# Designing an antibody against a Cellulomonas phage associated protein

Target, a phage associated protein from Cellulomonas: MVILGDAIAAELPGLRAEAEARMRDTCAVRRVTGTATDAAGNVTPTLSEPVYGPGLAPHAGKCRVQATAAQEQTASLAEHTMTLQRYTVHVPVAAFEPAVGDVITIVDAVDDEHLAGRTFRVVALLHKSQATAYRLGVQEVTR

Starting antibody Fv, numbered sequentially along each chain: VH: EVQLVESGGGLVQPGGSLRLSCAASGFTFSDALMSWVRQAPGKGPEWVANIYKSSSAIHYVDSVKGRFTISRDNAKNSLYLQMNSLRAEDTAVYYCARVDALYFYFDYWGQGTLVTVSS VL: DIQMTQSPSSLSASVGDRVTVTCRASEFILDHLNWYQQKPGKAPKVLIYAATTLHSGVPSRFSGSGSGTDFTLTISSLQPEDFATYYCQQSFGSSYTFGQGTKLEIK

In silico complex, binder last:
């Protein structure tokens, strides 16, 4: 007889190590620290120094950028801005404390080099208890 | 420490071709995003093309698409720009530039090589 | 393409003056705005990146501000060596575009 919860917990460190081995990309994560109003009255975010990224131990910004399905996803009527969500970013468990609204710049994407320099906003935290990686639902930054 | 040295500029007739080279030293060239940026006399700089480290991602400004080809040889630490079907408006100083890996600004520029397209 | 519009196109000022140059993007570019200085016969040199961060070795009299579409370069106390043309440049999209420049002349 196998106690399923105990079997999952015993395997979790190994599954996390395997997930991290596939994180061949690099990102920088910056936190929104406030807003600024420009001369036209538009409100724009202000950003911290990176809270995760190159030069920051222990992970140096390693991640995996994974495209969702080839078609765009549509959020509910109340969440119209989520229609632009096309990617998930995976980071090591406990790499930093992710928050919705965090801004992610892709520094290097080994399999998708065209993503380098592109900037995304975290719109959902998708990981659950006993996750093998933190999974961040992201939407490319636009107006 | 970082050095970028362009060569291959000169005078060429409209419709002609020219190949620019850039020799890089002082950094790991194979890890760098590289760019060509040009500047016409009396004008501001204009980004021309980017090439990513494996050459699998390449972007061009619209005015040169189909006419210019950026390439790199990581074994020779060299960046190239093949310019075909040259036009008078391509007259400029052409700079080889390195793109910063984190913030994507042009952190090092060569001295430039002059290309003049004139009948 | 994202157009970058600088203002003014030229400017005369005296040593010690506070000088302000503005740059407007045609679309939202977050803080992906860089400032360059170019002296005659030389390649451009980066002064400021990410809208506000001074590049290594740049004097503290230079500062940048802004986010979104409106950005400003300020020189707090103009020095004779600051005679140059200044360019903004966006790195937000898949293409990089420069402003047309602001020529700063020292009286």
């Amino acid at each position: 007889m196998v106690i399923l919860g105990d079997a999952i917990a015993a395997e979790l460190p190994g599954l996390r190590a395997e997930a991290e081995a596939r994180m061949r990309d690099t990102c920088a994560v910056r936190r929104v620290t406030g807003t600024a109003t420009d001369a036209a009255g538009n409100v724009t975010p202000t950003l911290s120094e990176p809270v995760y990224g190159p030069g920051l131990a222990p992970h140096a910004g390693k991640c995996r950028v994974q495209a969702t399905a080839a078609q765009e996803q549509t959020a509910s009527l109340a969440e119209h801005t989520m229609t632009l969500q096309r990617y998930t970013v995976h980071v090591p468990v406990a790499a930093f404390e992710p928050a919705v609204g965090d801004v992610i710049t892709i520094v290097d994407a080994v399999d998708d080099e065209h993503l380098a320099g592109r900037t995304f906003r975290v719109v959902a935290l998708l990981h659950k208890s006993q996750a093998t990686a933190y999974r961040l639902g992201v939407q490319e930054v636009t107006r | 420490e970082v050095q970028l040295v362009e060569s291959g500029g000169g005078l060429v007739q409209p419709g002609g071709s020219l190949r620019l080279s850039c020799a890089a030293s002082g950094f790991t060239f194979s890890d760098a995003l590289m760019s060509w940026v040009r500047q016409a006399p009396g004008k501001g700089p204009e980004w021309v093309a980017n090439i990513y480290k494996s050459s699998s991602a390449i972007h061009y400004v619209d005015s040169v698409k189909g006419r210019f080809t950026i390439s790199r040889d990581n074994a020779k630490n060299s960046l190239y720009l093949q310019m075909n079907s040259l036009r008078a408006e391509d007259t400029a100083v052409y700079y080889c530039a390195r793109v910063d890996a984190l913030y994507f600004y042009f952190d090092y520029w060569g001295q430039g090589t002059l290309v003049t397209v004139s009948s | 393409d994202i157009q970058m519009t600088q203002s003014p196109s030229s400017l005369s000022a005296s040593v010690g003056d506070r000088v302000t140059v503005t740059c407007r993007a045609s679309e939202f570019i977050l803080d992906h705005l860089n400032w360059y200085q170019q002296k005659p016969g030389k390649a451009p040199k980066v002064l400021i990146y990410a809208a506000t961060t001074l590049h290594s070795g740049v004097p503290s009299r230079f500062s940048g501000s802004g986010s979104g579409t409106d950005f400003t370069l300020t020189i707090s106390s103009l020095q004779p060596e600051d005679f140059a043309t200044y360019y903004c440049q966006q790195s937000f999209g898949s293409s990089y575009t420069f402003g047309q420049g602001t020529k700063l002349e020292i009286k």

All structures and outcomes described here are computed predictions, unverified by experiment.

## CDR-H2 and the light-chain loops

Can arginine in place of heavy-chain Tyr52, with asparagine in place of light-chain Ser94, be regarded as beneficial for engaging the target?

Result: Yes, the pair is predicted to be beneficial, and this candidate becomes the template for further mutations. Tyr52 rests against target Glu113 and Ala116 and hydrogen-bonds to the Ala116 backbone, whereas arginine keeps only the Ala116 packing. Light-chain position 94 makes no lasting contact either way, and several contacts elsewhere disappear. A positive charge may suit this acidic patch, but the contacts do not explain the gain, and neither mutation can be credited alone.

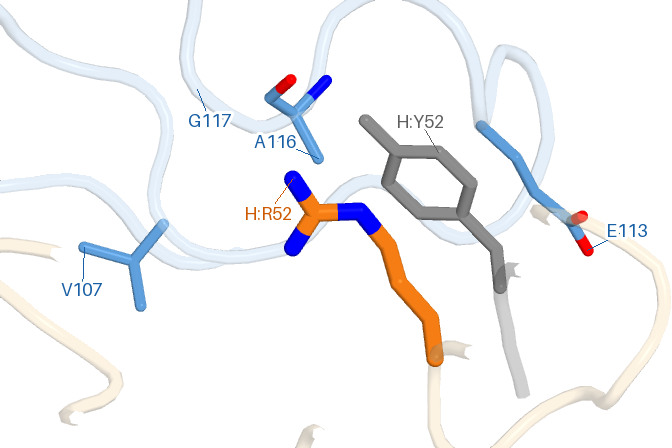
Arginine in place of heavy-chain Tyr52 near target Glu113 and Ala116, with the old side chain gray, the new one orange and target residues blue. In every panel, a dashed line is a polar contact in that particular model; only those that persist from model to model count as bonds in the text.

Does the candidate with leucine in place of light-chain His32 retain less affinity than the template?

Result: Yes, it is predicted to retain far less. His32 only grazes target Arg30, Thr105 and Thr119, yet with leucine no reliable bound arrangement emerges. These polar neighbours may prefer a flat, polar ring to a branched hydrocarbon.

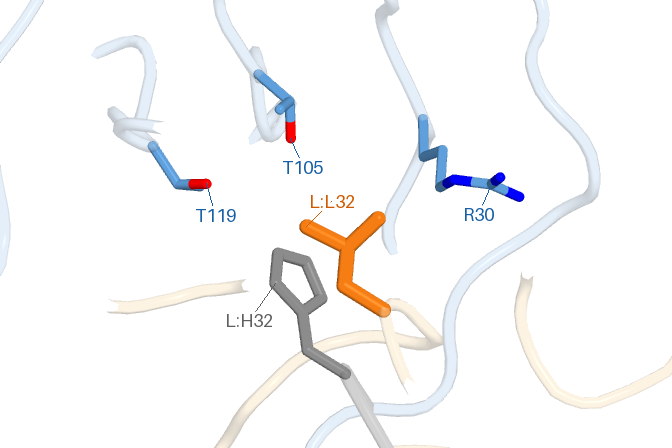
Leucine in place of light-chain His32, with target Arg30, Thr105 and Thr119.

Does leucine in place of heavy-chain Arg52, with isoleucine in place of light-chain Thr53, leave binding unchanged?

Result: No, predicted binding drops sharply. In the template, Arg52 lies against target Ala116 and Thr53 brushes target Glu49; the candidate cannot be placed with confidence. Both mutations put hydrocarbon near acidic groups, and either could be responsible.

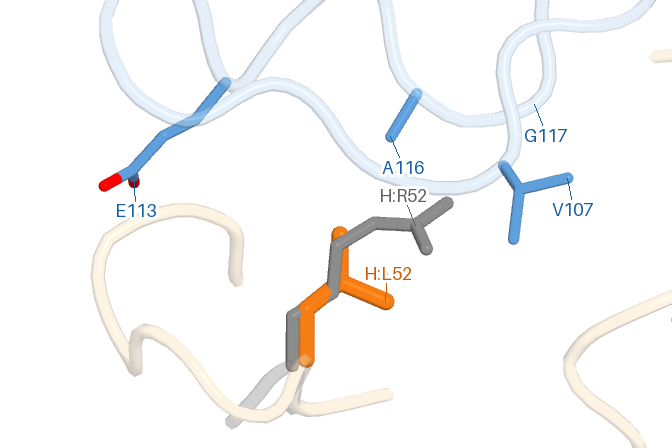
Leucine in place of heavy-chain Arg52, laid onto the template's pose near target Glu113 and Ala116.

Is the candidate with alanine in place of light-chain His55 and histidine in place of light-chain Phe92 worth pursuing?

Result: Yes, it is predicted to bind better and becomes the template. Position 55 stays out of steady contact. His92, like the phenylalanine, skims target Thr119 and Val141, and it adds a light touch on target Gly117.

The larger changes lie elsewhere. Heavy-chain Arg52 now packs against target Asp108, heavy-chain Phe104 moves from target Gly117 to Val107, and light-chain His32 settles on target Thr119, while heavy-chain Lys53 loses its salt bridge to target Asp108. The benefit may be indirect, and it belongs to the pair.

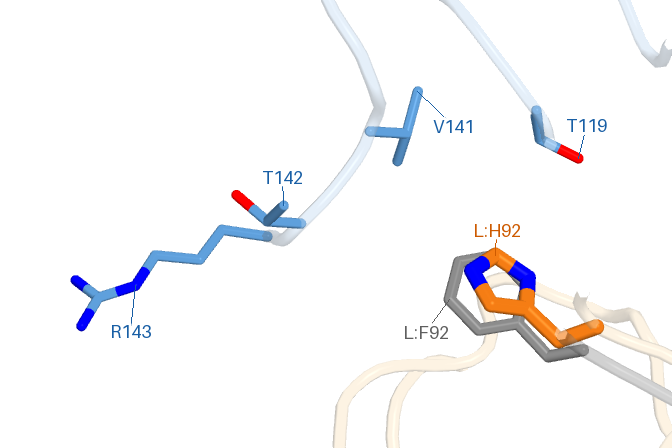
Histidine in place of light-chain Phe92, with target Thr119 and Val141.

Can valine in place of light-chain Leu30 be regarded as beneficial?

Result: No, it is predicted to be highly detrimental. Leu30 makes hydrophobic contact with target Pro45 and Leu47, and with valine the complex has no dependable pose. Valine is also nonpolar, but it is shorter and branches next to the backbone, so it probably cannot fill the same space.

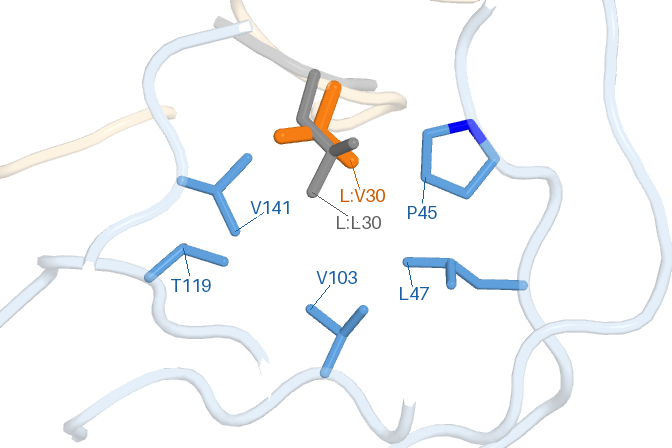
Valine in place of light-chain Leu30, with target Pro45 and Leu47.

Does the candidate with histidine in place of light-chain Phe28 retain less affinity than the template?

Result: Yes, its modelled affinity is lower. Phe28 spreads over target Thr44, Val141, Thr142 and Arg143, while histidine keeps just a faint contact with Arg143. The smaller, more polar ring seems unable to cover this surface.

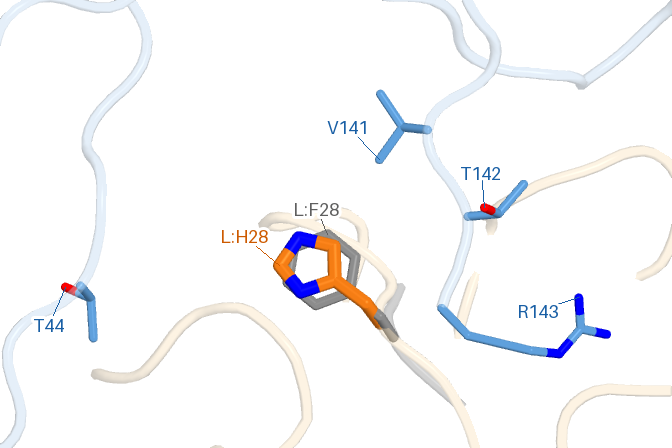
Histidine in place of light-chain Phe28, with target Thr44, Val141, Thr142 and Arg143.

## Around the heavy-chain loops

Does tryptophan in place of heavy-chain Leu33 leave binding unchanged?

Result: No, predicted binding goes up, and the candidate becomes the template. Leu33 has no steady partner, but the larger indole reaches target Pro54, and proline is a good packing partner for aromatic rings.

The antibody also shifts. Heavy-chain Arg52 trades its packing on target Asp108 and its hydrogen bond to the target Val107 backbone for a salt bridge with Asp108. Heavy-chain His59 hydrogen-bonds to that same aspartate, heavy-chain Ala101 forms a backbone hydrogen bond with target Gly55, and heavy-chain Leu102 leaves target Pro54. The gain probably reflects both added bulk and this reseating.

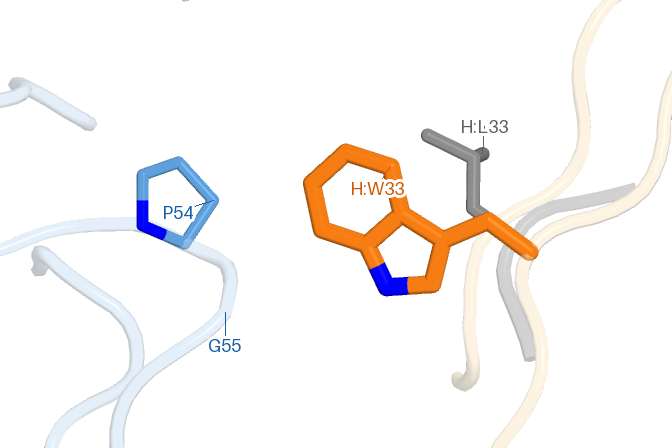
Tryptophan in place of heavy-chain Leu33 near target Pro54 and Gly55, with the old binder laid onto the new pose.

Is the candidate with valine in place of heavy-chain Tyr103 and asparagine in place of light-chain Asp31 worth pursuing?

Result: No, it is predicted to bind far worse. In the template, Tyr103 lies against target Glu49 and Pro50, and Asp31 forms a salt bridge with target Arg30. The candidate gives up both the ring and the charge and finds no convincing pose. Which loss matters more is unresolved.

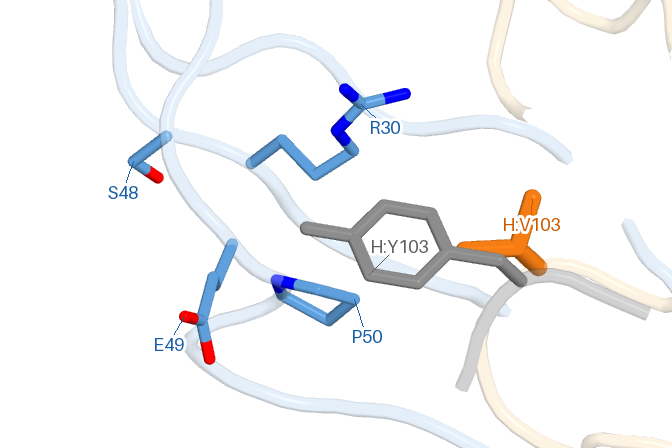
Valine in place of heavy-chain Tyr103, laid onto the template's pose near target Glu49 and Pro50.

Can threonine in place of heavy-chain Ala57 be regarded as beneficial?

Result: No, it is predicted to be detrimental. Ala57 makes no steady contact, and threonine adds a hydrogen bond to target Asp108, but the pose moves. Heavy-chain Arg52 regains its earlier contacts with target Val107 and Asp108, and heavy-chain Leu102 slides from target Gly55 to Gly53. The hydrogen bonds from heavy-chain His59 and Ala101 are lost. The new bond apparently does not repay the rearrangement.

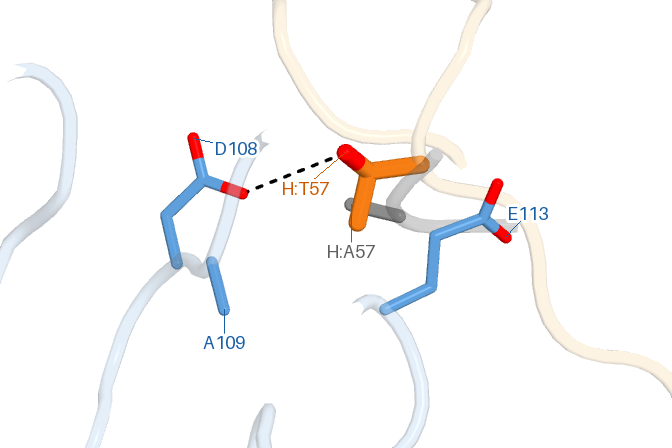
Threonine in place of heavy-chain Ala57 near target Asp108, with the old binder laid onto the new pose.

Does the candidate with tyrosine in place of heavy-chain Arg52 and glycine in place of heavy-chain Leu102 retain less affinity than the template?

Result: Yes, far less is expected, and its position on the target becomes uncertain. Tyrosine cannot reproduce the Arg52 salt bridge to target Asp108, and glycine removes the side chain that covers target Gly55 and Leu56. The starting antibody docks with Tyr52, so tyrosine is not inherently incompatible, and the two effects cannot be separated.

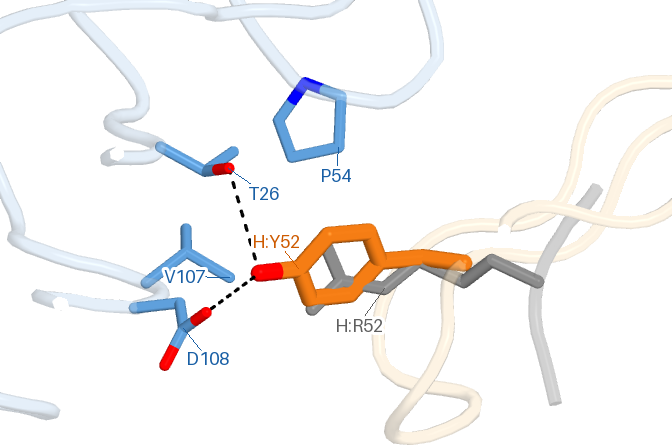
Tyrosine in place of heavy-chain Arg52, with target Val107 and Asp108.

## CDR-L1 and CDR-L3

Does histidine in place of light-chain Phe28, with methionine in place of light-chain Gly93, leave binding unchanged?

Result: No, computed binding falls steeply, with no trustworthy pose. Phe28 here covers target Thr119, Val141, Thr142 and Arg143, and Gly93 sits lightly against target Ile106, Val107, Ala116 and Gly117. His28 alone is unfavorable in an earlier template, and methionine may add crowding.

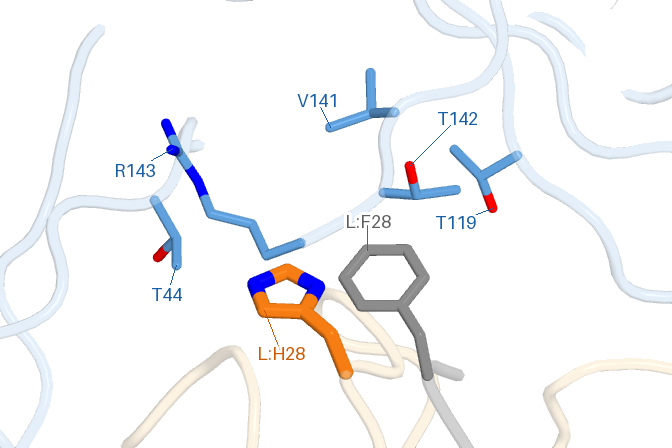
Histidine in place of light-chain Phe28, with target Thr119, Val141, Thr142 and Arg143.

Is valine in place of light-chain Leu30 worth pursuing in the present template?

Result: No, it is again predicted to bind far worse, without a credible pose. Leu30 now nestles against target Leu47, Val103 and Thr119. Valine fares poorly in both settings, which suggests that leucine's reach and shape matter.

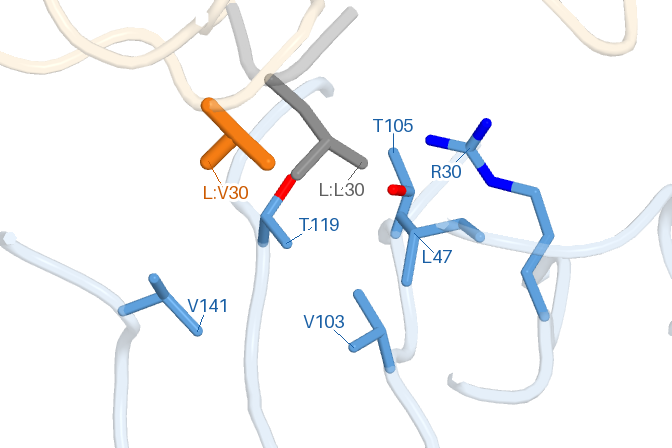
Valine in place of light-chain Leu30, with target Leu47, Val103 and Thr119.

Can threonine in place of light-chain Gly93 be regarded as beneficial?

Result: No, it is predicted to be severely detrimental. Gly93 just meets target Ile106, Val107, Ala116 and Gly117, and with threonine no bound arrangement is well supported. There may be no room for a side chain, or the loop may need glycine's backbone freedom. Either would also fit the methionine candidate.

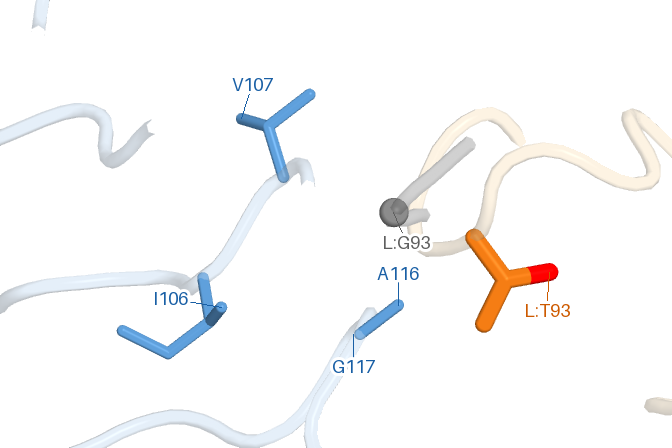
Threonine in place of light-chain Gly93, laid onto the template's pose near target Ile106, Val107, Ala116 and Gly117.

Does leucine in place of light-chain His32 give less affinity than the present template has?

Result: Yes, predicted affinity is again far lower. His32 now leans on target Thr105, and leucine leaves the docking unresolved. Histidine's contacts are modest in both templates, so it may also help shape the loop.

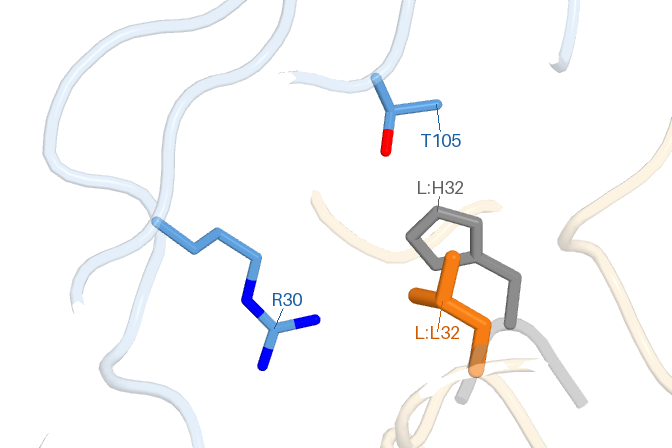
Leucine in place of light-chain His32, with target Arg30 and Thr105.

## The base of CDR-H3

Does tyrosine in place of heavy-chain Val99 leave binding unchanged?

Result: No, predicted binding goes up, and the mutation is kept. Neither residue steadily touches the target, but the pose shifts. Heavy-chain Trp33 gains packing on target Val107, heavy-chain Ala101 on target Pro54, and heavy-chain Leu102 moves from target Gly55 to Gly53. The ring may act by repositioning the neighbouring loops.

The heavy-chain His59 and Ala101 hydrogen bonds vanish, as they do with heavy-chain Thr57, so their loss alone does not decide an outcome.

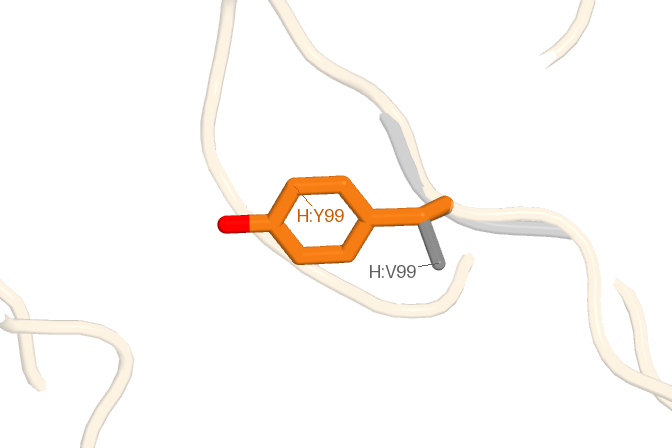
Tyrosine in place of heavy-chain Val99, with the old binder laid onto the new pose and no target residue close enough to draw.

## The interface as a whole

The best design overall is the heavy-chain Tyr99 candidate: VH: EVQLVESGGGLVQPGGSLRLSCAASGFTFSDAWMSWVRQAPGKGPEWVANIRKSSSAIHYVDSVKGRFTISRDNAKNSLYLQMNSLRAEDTAVYYCARYDALYFYFDYWGQGTLVTVSS VL: DIQMTQSPSSLSASVGDRVTVTCRASEFILDHLNWYQQKPGKAPKVLIYAATTLASGVPSRFSGSGSGTDFTLTISSLQPEDFATYYCQQSHGNSYTFGQGTKLEIK

It carries heavy-chain Trp33, Arg52 and Tyr99 and light-chain Ala55, His92 and Asn94. It is predicted to bind far better than the starting antibody, with a confidently modelled interface.

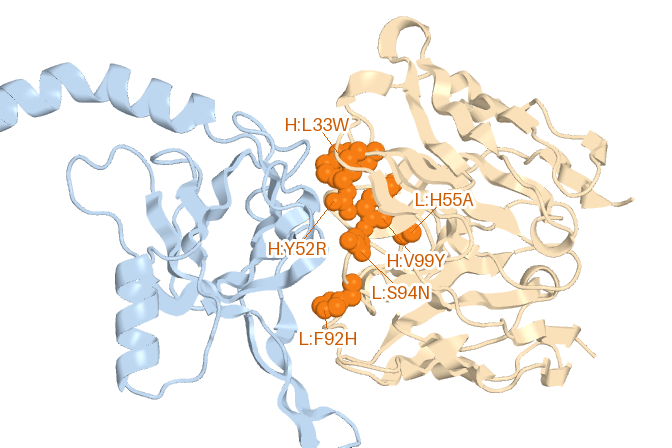
The final complex, with the target pale blue, the binder pale orange and side chains that differ from the start as orange spheres.

The predictions favor heavy-chain Trp33, a large aromatic, against target Val107 and Asp108. Beside it, the long, basic heavy-chain Arg52 packs against Asp108 and hydrogen-bonds to the Val107 backbone. Heavy-chain Ala101, Leu102 and Tyr103 cover the target loop from Glu49 to Leu56 with nonpolar surface and a hydrogen bond to Glu49. Heavy-chain Phe104 covers target Ala28, Thr105 and Val107, and heavy-chain Tyr99 appears to help indirectly.

In the light chain, they favor a nonpolar ring at 28 over target Val141 to Arg143, leucine at 30 against target Pro45 and Leu47, and histidine at 32. Light-chain Gly93 forms a backbone hydrogen bond with target Gly117, light-chain Asp31 pairs with target Arg30, and light-chain Ser67 hydrogen-bonds to target Thr44.

They disfavor light-chain His28, Val30, Leu32 and Thr93, and heavy-chain Thr57 despite its added hydrogen bond. Replacing heavy-chain Arg52, Leu102 or Tyr103, or light-chain Asp31, also looks risky, though that evidence comes only from paired mutations.